A tyrosine set between two glycines on a loop was the most distinctive residue of the site chosen on the target, a bacterial Pleckstrin homology domain-containing protein from Companilactobacillus halodurans. The starting design was a helical minibinder of 78 residues. All structures and binding effects described here were computed, and none was measured.

Target sequence: MISSIKTTSCFKFSLRKNVMTMFSYIQIIGQSTDAYKGYVDYSISKDKLSITLVRGMRKIKRIIIPISKITDINVGIFYGEDKISFIYDSKQFVFLNTGYGETQYFKDHFLRAVNAYQHTVSF

Starting binder sequence: EDDDADSETFIALLREFLENADSASEEEIARRFRRLMRLLRKYGLESMVRTIEFYLENRIFNPRNAKSLFRAFLEMLQ

Computed backbone of the complex, before any changes:
């Protein structure tokens, strides 16, 4: 819905000056030692996506993904909700909705960061 | 040791919330999230706090979405 309704845009990176850490479900598809399915913490800055794999209340692994190194971005629909995937380091990362609308925040902020990067790197 | 006791506290609370979710009013769901946030902050679970804050700020409350979020937290803790 592209309307004149002015809801708060407080989730823009430049407006908050802080990077929000969010909780979401992902799949990482690659060789068996690199595969993952589960919930993660993530944050998006203007030049990188940070993903932290968690188990219980512990952080077990952190993946720092430079926006400049992301390829094959696909935005689709899966069971009526957004599904966002991309390739980094020969692995496919897939953000999926598990029922609480988690992909909406990721899609909006991830694509904004990607679009900003592409704008600064004309060719 | 301490992580196990904390996890058991979270699991018990989330199970309680899930058992009664279908009959919960919007106001009760908001109170459950606020109670859960206090506990999450105590243990440094910032991403979960921010996710709940997003729900509260955008007033996206209903039993179905709340149940899904409670289940997601429960699955992560187990």
């Amino acid at each position: 819905m592209i309307s004149s309704i002015k809801t708060t845009s407080c989730f823009k990176f430049s407006l908050r000056k802080n990077v929000m850490t969010m909780f979401s479900y992902i799949q990482i598809i690659g060789q068996s030692t690199d595969a993952y399915k589960g919930y993660v913490d993530y944050s998006i800055s203007k030049d990188k996506l940070s993903i932290t794999l968690v188990r219980g209340m512990r952080k077990i692994k952190r993946i720092i993904i430079p926006i400049s190194k992301i390829t094959d971005i696909n935005v689709g629909i899966f069971y009526g909700e957004d599904k966002i995937s991309f390739i980094y380091d020969s692995k496919q990362f897939v953000f999926l909705n598990t029922g609480y609308g988690e992909t909406q925040y990721f899609k909006d902020h991830f694509l904004r960061a990607v679009n900003a990067y592409q704008h600064t790197v004309s060719f | 040791e301490d992580d196990d006791a904390d996890s058991e506290t979270f699991i018990a609370l989330l199970r309680e919330f899930l058992e009664n979710a279908d009959s919960a009013s919007e106001e009760e769901i908001a109170r459950r999230f606020r109670r859960l946030m206090r506990l999450l902050r105590k243990y440094g679970l910032e991403s979960m706090v921010r996710t709940i804050e997003f729900y509260l700020e955008n007033r996206i409350f209903n039993p179905r979405n709340a149940k899904s979020l409670f289940r997601a937290f429960l699955e992560m803790l187990q």

In the starting model, binder helices 3 and 4 lay against that tyrosine, Y100, and the target's strand residues M22, F23, Y39 and D41. Helices 1 and 2 reached the target's loop residue M57. Each round mutated the incumbent, meaning the best binder so far.

## Round 1: position 76

The variant with M to V at position 76, in helix 4, was predicted to bind the target better and became the incumbent. Methionine had packed against the target's F23, Y39, V54 and G56. Valine kept the aromatic contacts and the backbone hydrogen bond to G56, while binder R50 drew away from target M20. With no contact gained, the benefit may have come from fitting a shorter, less flexible side chain against the rings.

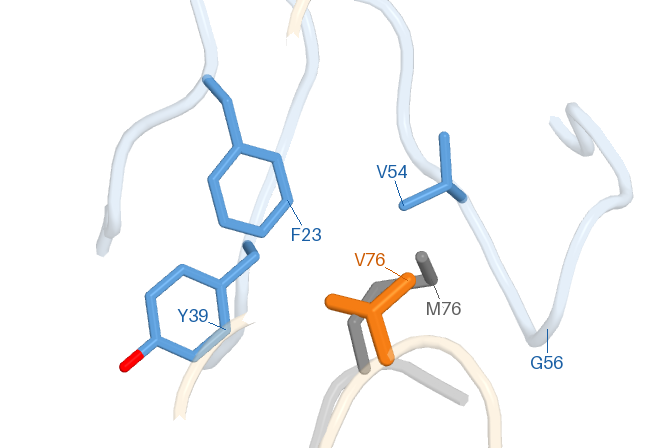
M to V at position 76 beside target F23, Y39, V54 and G56, with the old side chain gray, the new one orange and target residues blue. Throughout, dashed lines are the polar contacts of just the one model drawn; the description keeps to bonds found in a majority of the models.

## Round 2: positions 54, 55 and 68

With F to Y at position 54, Y to F at position 55 and S to A at position 68, predicted binding was enhanced, and all three were carried forward. In helix 3, Y54 still lay against target M22 and Y105, and its hydroxyl added a hydrogen bond to Q104. F55 and helix 4's A68 gave up hydrogen bonds to the backbone of the target's G99–G101 loop but stayed packed against it. Nonpolar contact apparently sufficed there, although no single mutation could be credited.

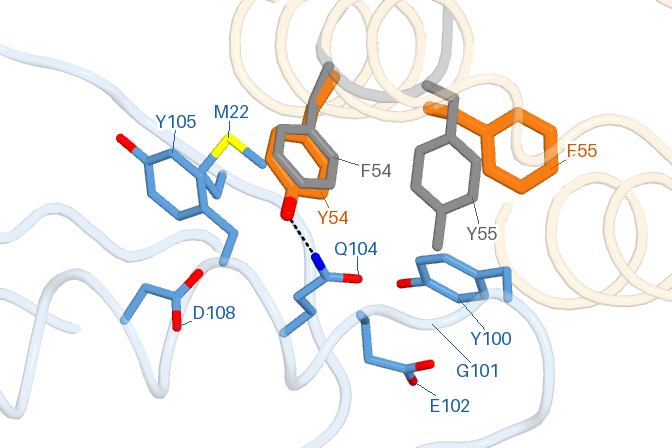
F to Y at position 54 and Y to F at position 55, with target M22, Y100, Q104 and Y105.

## Round 3: positions 45, 51 and 72

Together, L to Y at position 45, T to V at position 51 and A to Q at position 72 left predicted affinity far lower. No reliable complex emerged. In the incumbent, loop residue L45 touched target M57, T51 hydrogen-bonded to the backbone of target F23, and A72 sat among target F23, Y39 and Y100. Valine lacks the hydroxyl for that bond, and glutamine may have crowded the rings, but the causes could not be separated.

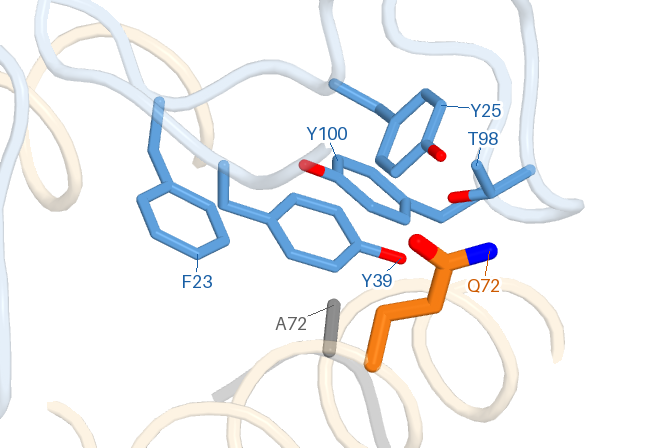
A to Q at position 72, laid onto the earlier pose, among target F23, Y39 and Y100.

## Round 4: position 75

For E to I at position 75, the computed verdict was neutral, and the incumbent stood. Both side chains rested on target Y39 from helix 4, suggesting that this contact did not depend on charge.

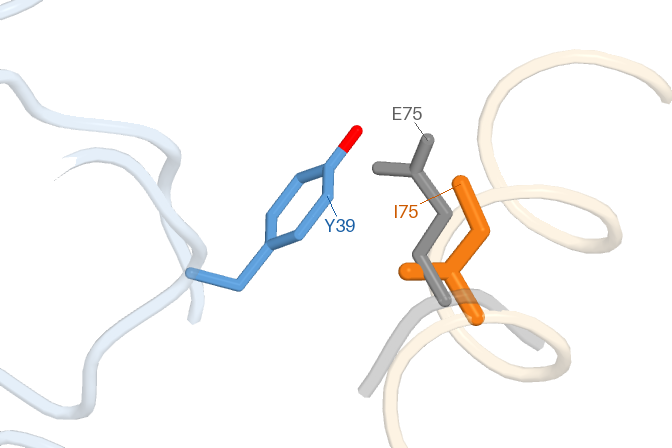
E to I at position 75 beside target Y39.

## Round 5: positions 72 and 73

Combining A to Q at position 72 with F to L at position 73 gave much poorer predicted binding. The binder could not be placed with confidence. Glutamine at 72 had now featured in two such results, consistent with a tight space among the target's rings. However, leucine also removed the aromatic contact between binder F73 and target F23.

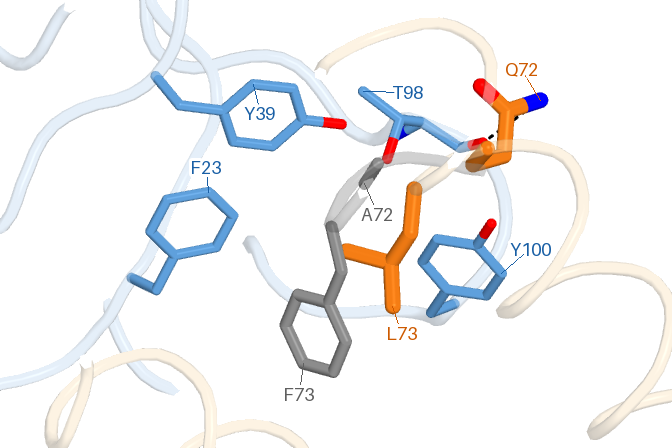
A to Q at position 72 and F to L at position 73, with target F23, Y39 and Y100.

## Round 6: positions 3 and 59

Relative to the incumbent, D to M at position 3 with R to G at position 59 reduced predicted binding and was discarded. Neither original residue had held a steady target contact. In helix 1, M3 only grazed target M57 and R58, while G59, in a loop, made no lasting contact. The contacts did not explain the decline.

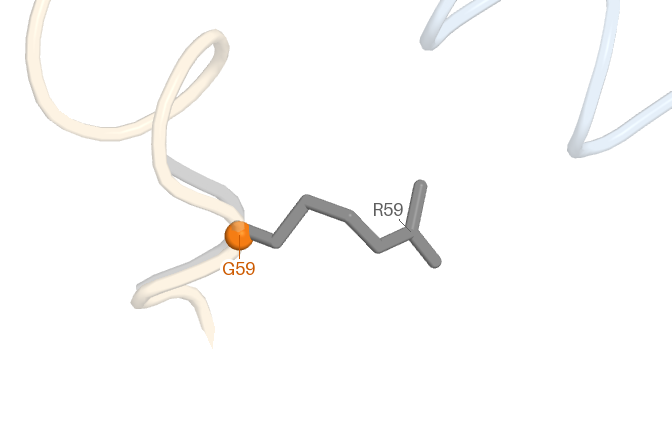
R to G at position 59, with the old binder laid onto the new pose and no target residue close enough to draw.

## Round 7: position 73

The variant with F to W at position 73 was predicted to bind far worse. Tryptophan kept the contact with target F23 and added packing and a hydrogen bond to Y39, but the binder shifted. Although new contacts formed with target M57, Y100 and E102, binder S47, F55 and A68 lost their packing on F23, Y100 and G99, respectively. The larger ring probably disturbed the surrounding fit.

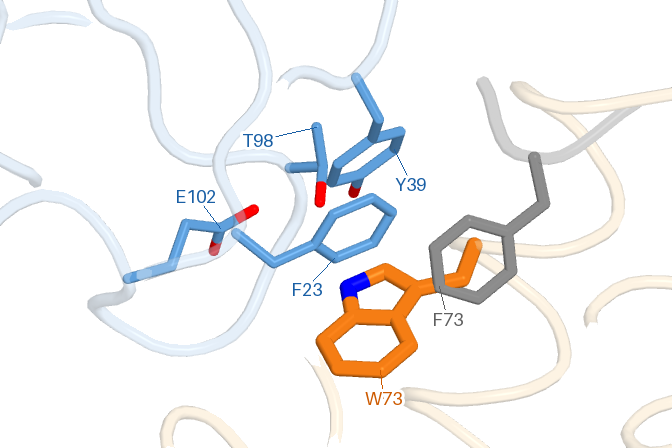
F to W at position 73, with target F23, Y39, T98 and E102.

## Round 8: positions 68 and 69

In the presence of A to F at position 68 and L to V at position 69, modelled binding was greatly diminished. The complex had no dependable arrangement. Both helix 4 residues had packed on target Y100, and A68 also on G99. Phenylalanine may have been too bulky so near the loop's backbone, or valine too short to reach the ring.

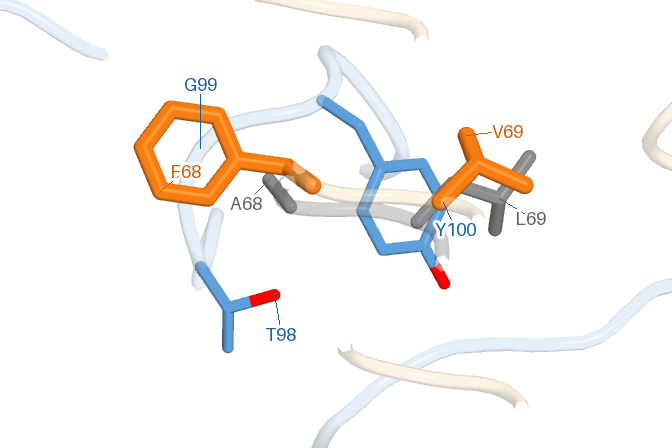
A to F at position 68 and L to V at position 69, with target T98, G99 and Y100.

## Round 9: position 47

It would seem that S to R at position 47 left predicted affinity far lower. No credible binding geometry was found. Serine, early in helix 3, had nestled against target T21, M22, F23 and D41, hydrogen-bonding to the last. Arginine could in principle pair with that aspartate, but there was probably no room for it.

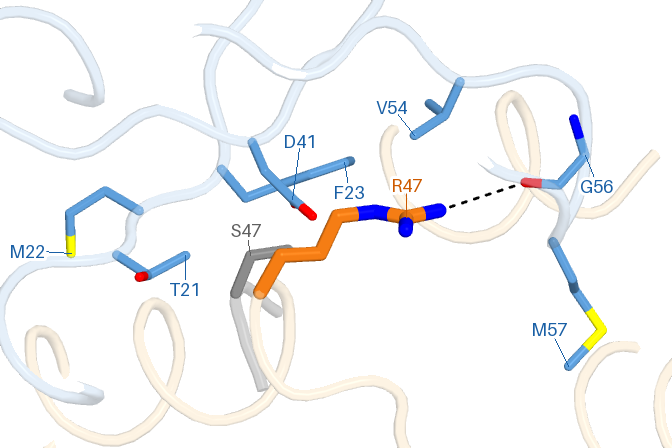
S to R at position 47, with target T21, M22, F23 and D41.

## Round 10: position 46

For E to P at position 46, the computed verdict was strongly unfavorable. Either residue only brushed target T21, so the contacts offered no explanation. Proline's constrained backbone may have altered the start of helix 3.

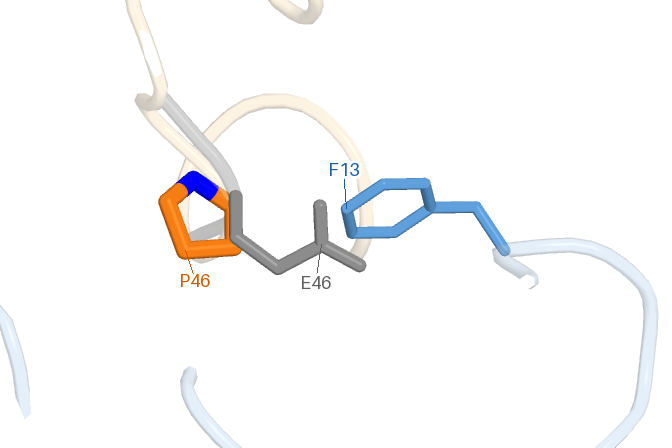
E to P at position 46, with the old binder laid onto the new pose and target F13 drawn.

## Round 11: positions 51, 69 and 76

The combination of T to S at position 51, L to F at position 69 and V to M at position 76 gave much poorer predicted binding. Its placement on the target was uncertain. Methionine had been accommodated in the starting design, which cast more suspicion on the other mutations. Serine could still have bonded to the backbone of target F23 but lacked threonine's methyl group, and phenylalanine may have crowded target Y100.

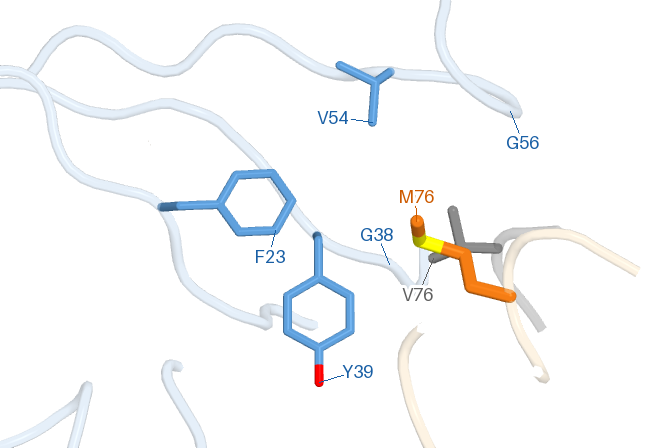
V to M at position 76, with target F23, Y39, V54 and G56.

## Round 12: position 30

Introducing A to E at position 30 did essentially nothing to predicted binding and was not retained. This helix 2 position had no steady target contact with either residue.

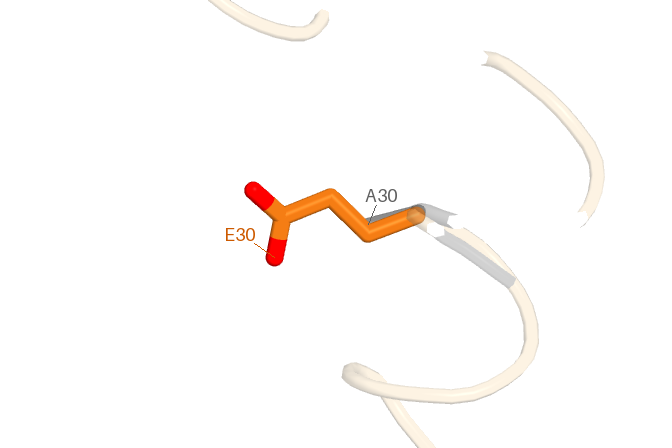
A to E at position 30, with the old binder laid onto the new pose and no target residue within drawing range.

## Round 13: position 50

The variant with R to N at position 50 was predicted to bind better and replaced the incumbent. From helix 3, arginine had only skimmed target M20, T21 and M22. Asparagine packed on M20 and hydrogen-bonded to the backbone of T21, its short amide apparently well matched to that distance.

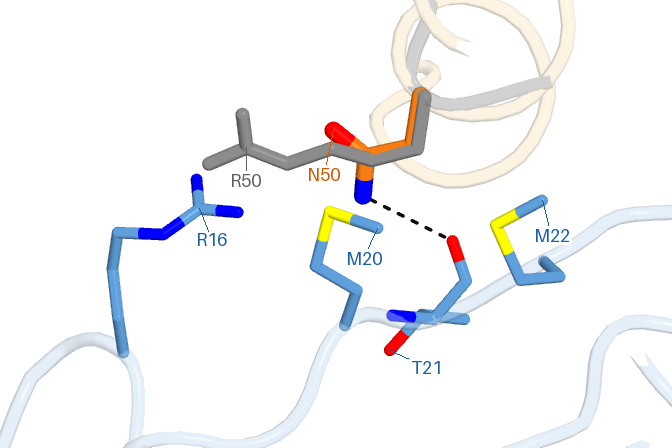
R to N at position 50, with target R16, M20, T21 and M22.

## Round 14: position 65

With N to R at position 65, predicted binding appeared unaffected, and the incumbent remained. Asparagine, in helix 4, had lightly touched target G99 and Y100. Arginine packed on Y100 and formed a salt bridge with target E81, but the cost of ordering and desolvating it may have offset those gains.

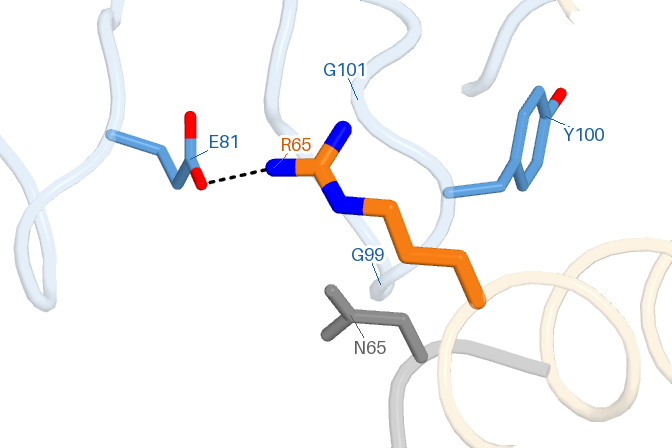
N to R at position 65, with target E81, G99, Y100 and G101.

## Round 15: position 73

The mutation F to Y at position 73 left predicted affinity far lower. The ring still met target F23, but the binder moved, separating its A68 from target Y100 and its A72 from F23. As with tryptophan, the position seemed unable to take anything larger or more polar than phenylalanine.

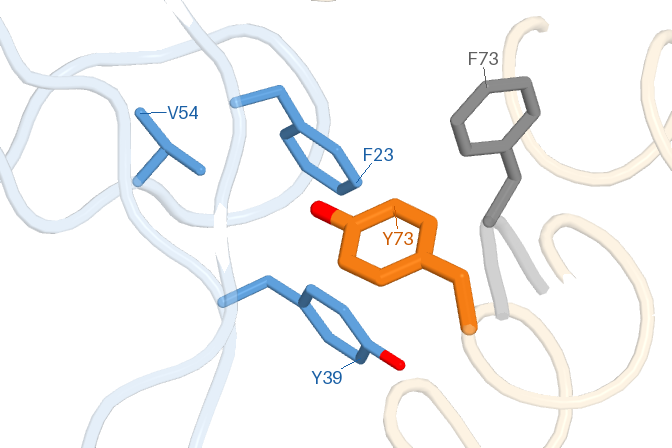
F to Y at position 73, with the old binder laid onto the new pose and target F23, Y39 and V54 drawn.

## Round 16: positions 10 and 65

For F to W at position 10 with N to I at position 65, the computed verdict was neutral, and neither was kept. W10, in helix 1, preserved the contact with target M57, and I65 packed on target Y100. Meanwhile binder L45, T51 and Y54 lost packing on M57, Y100 and M22, respectively, perhaps cancelling any benefit.

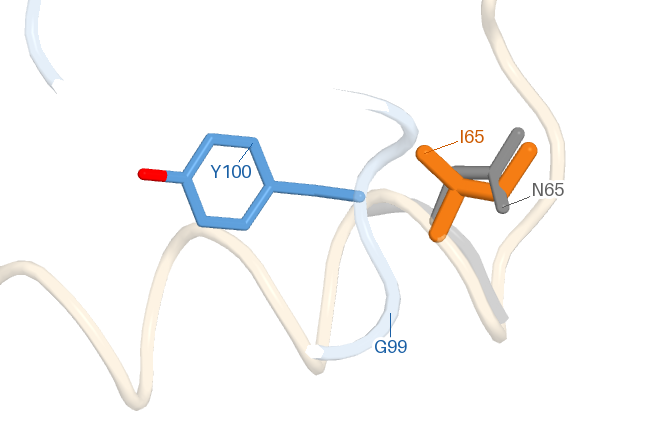
N to I at position 65, with the old binder laid onto the new pose and target G99 and Y100 drawn.

## Round 17: positions 47 and 49

Pairing S to A at position 47 with V to A at position 49 improved predicted binding, and both were retained. A47 kept serine's packing on target T21, M22, F23 and D41 without the hydrogen bond, and binder T51 lost its packing on target Y100. Position 49 made no steady contact before or after. Since alanine favors helices, both mutations may have steadied helix 3, though their contributions were not separated.

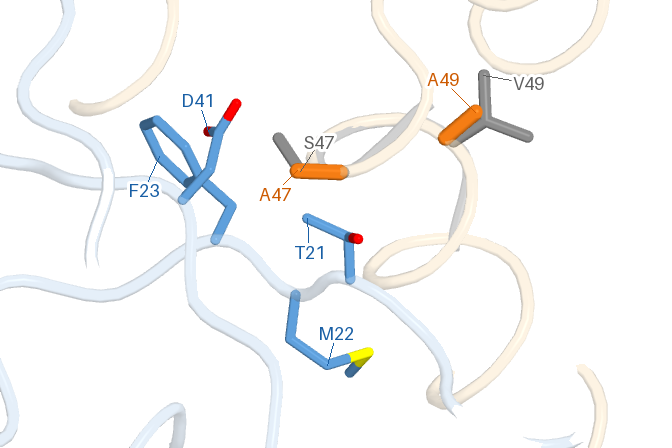
S to A at position 47 and V to A at position 49, with target T21, M22, F23 and D41.

## The final design and the target's preferences

The round 17 variant was the best overall, with a confidently modelled interface and far better predicted binding than the starting design. It carried the new residues A47, A49, N50, Y54, F55, A68 and V76.

Final binder sequence: EDDDADSETFIALLREFLENADSASEEEIARRFRRLMRLLRKYGLEAMANTIEYFLENRIFNPRNAKALFRAFLEVLQ

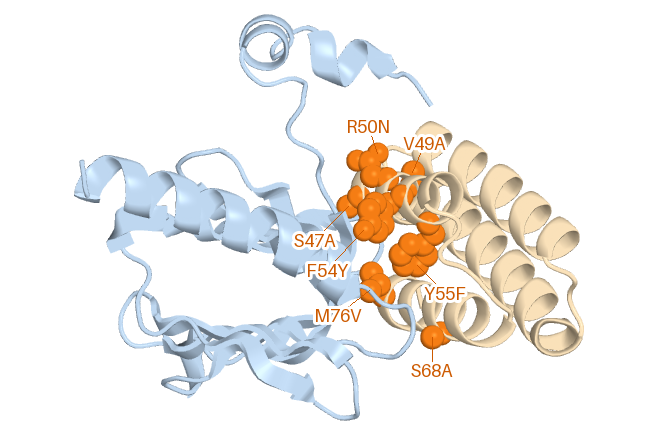
The final complex, with the target pale blue, the binder pale orange and side chains that differ from the start as orange spheres.

The predictions favored close, largely nonpolar packing of helices 3 and 4 against target F23, Y39 and Y100. The preferred binder residues were phenylalanine at 73, valine over methionine at 76, and a small side chain at 47. Alanine at 68 and 72, F55 and L69 completed that surface, although these positions were only ever varied alongside others. Short polar side chains at 50 and 51 bonded to the target backbone at T21 and F23, and Y54 reached target Q104. At the edge, binder D6, F10 and L45 covered target M57, and D3 paired with target R58.

The predictions disfavored arginine at 47, proline at 46 and tyrosine or tryptophan at 73, and, less certainly, bulkier residues at 68 and 72 or replacements at 51 and 69. The mutations tried at 10, 30, 65 and 75 brought no predicted gain. Overall, the models favored side chains that fitted the available space over larger ones that added contacts.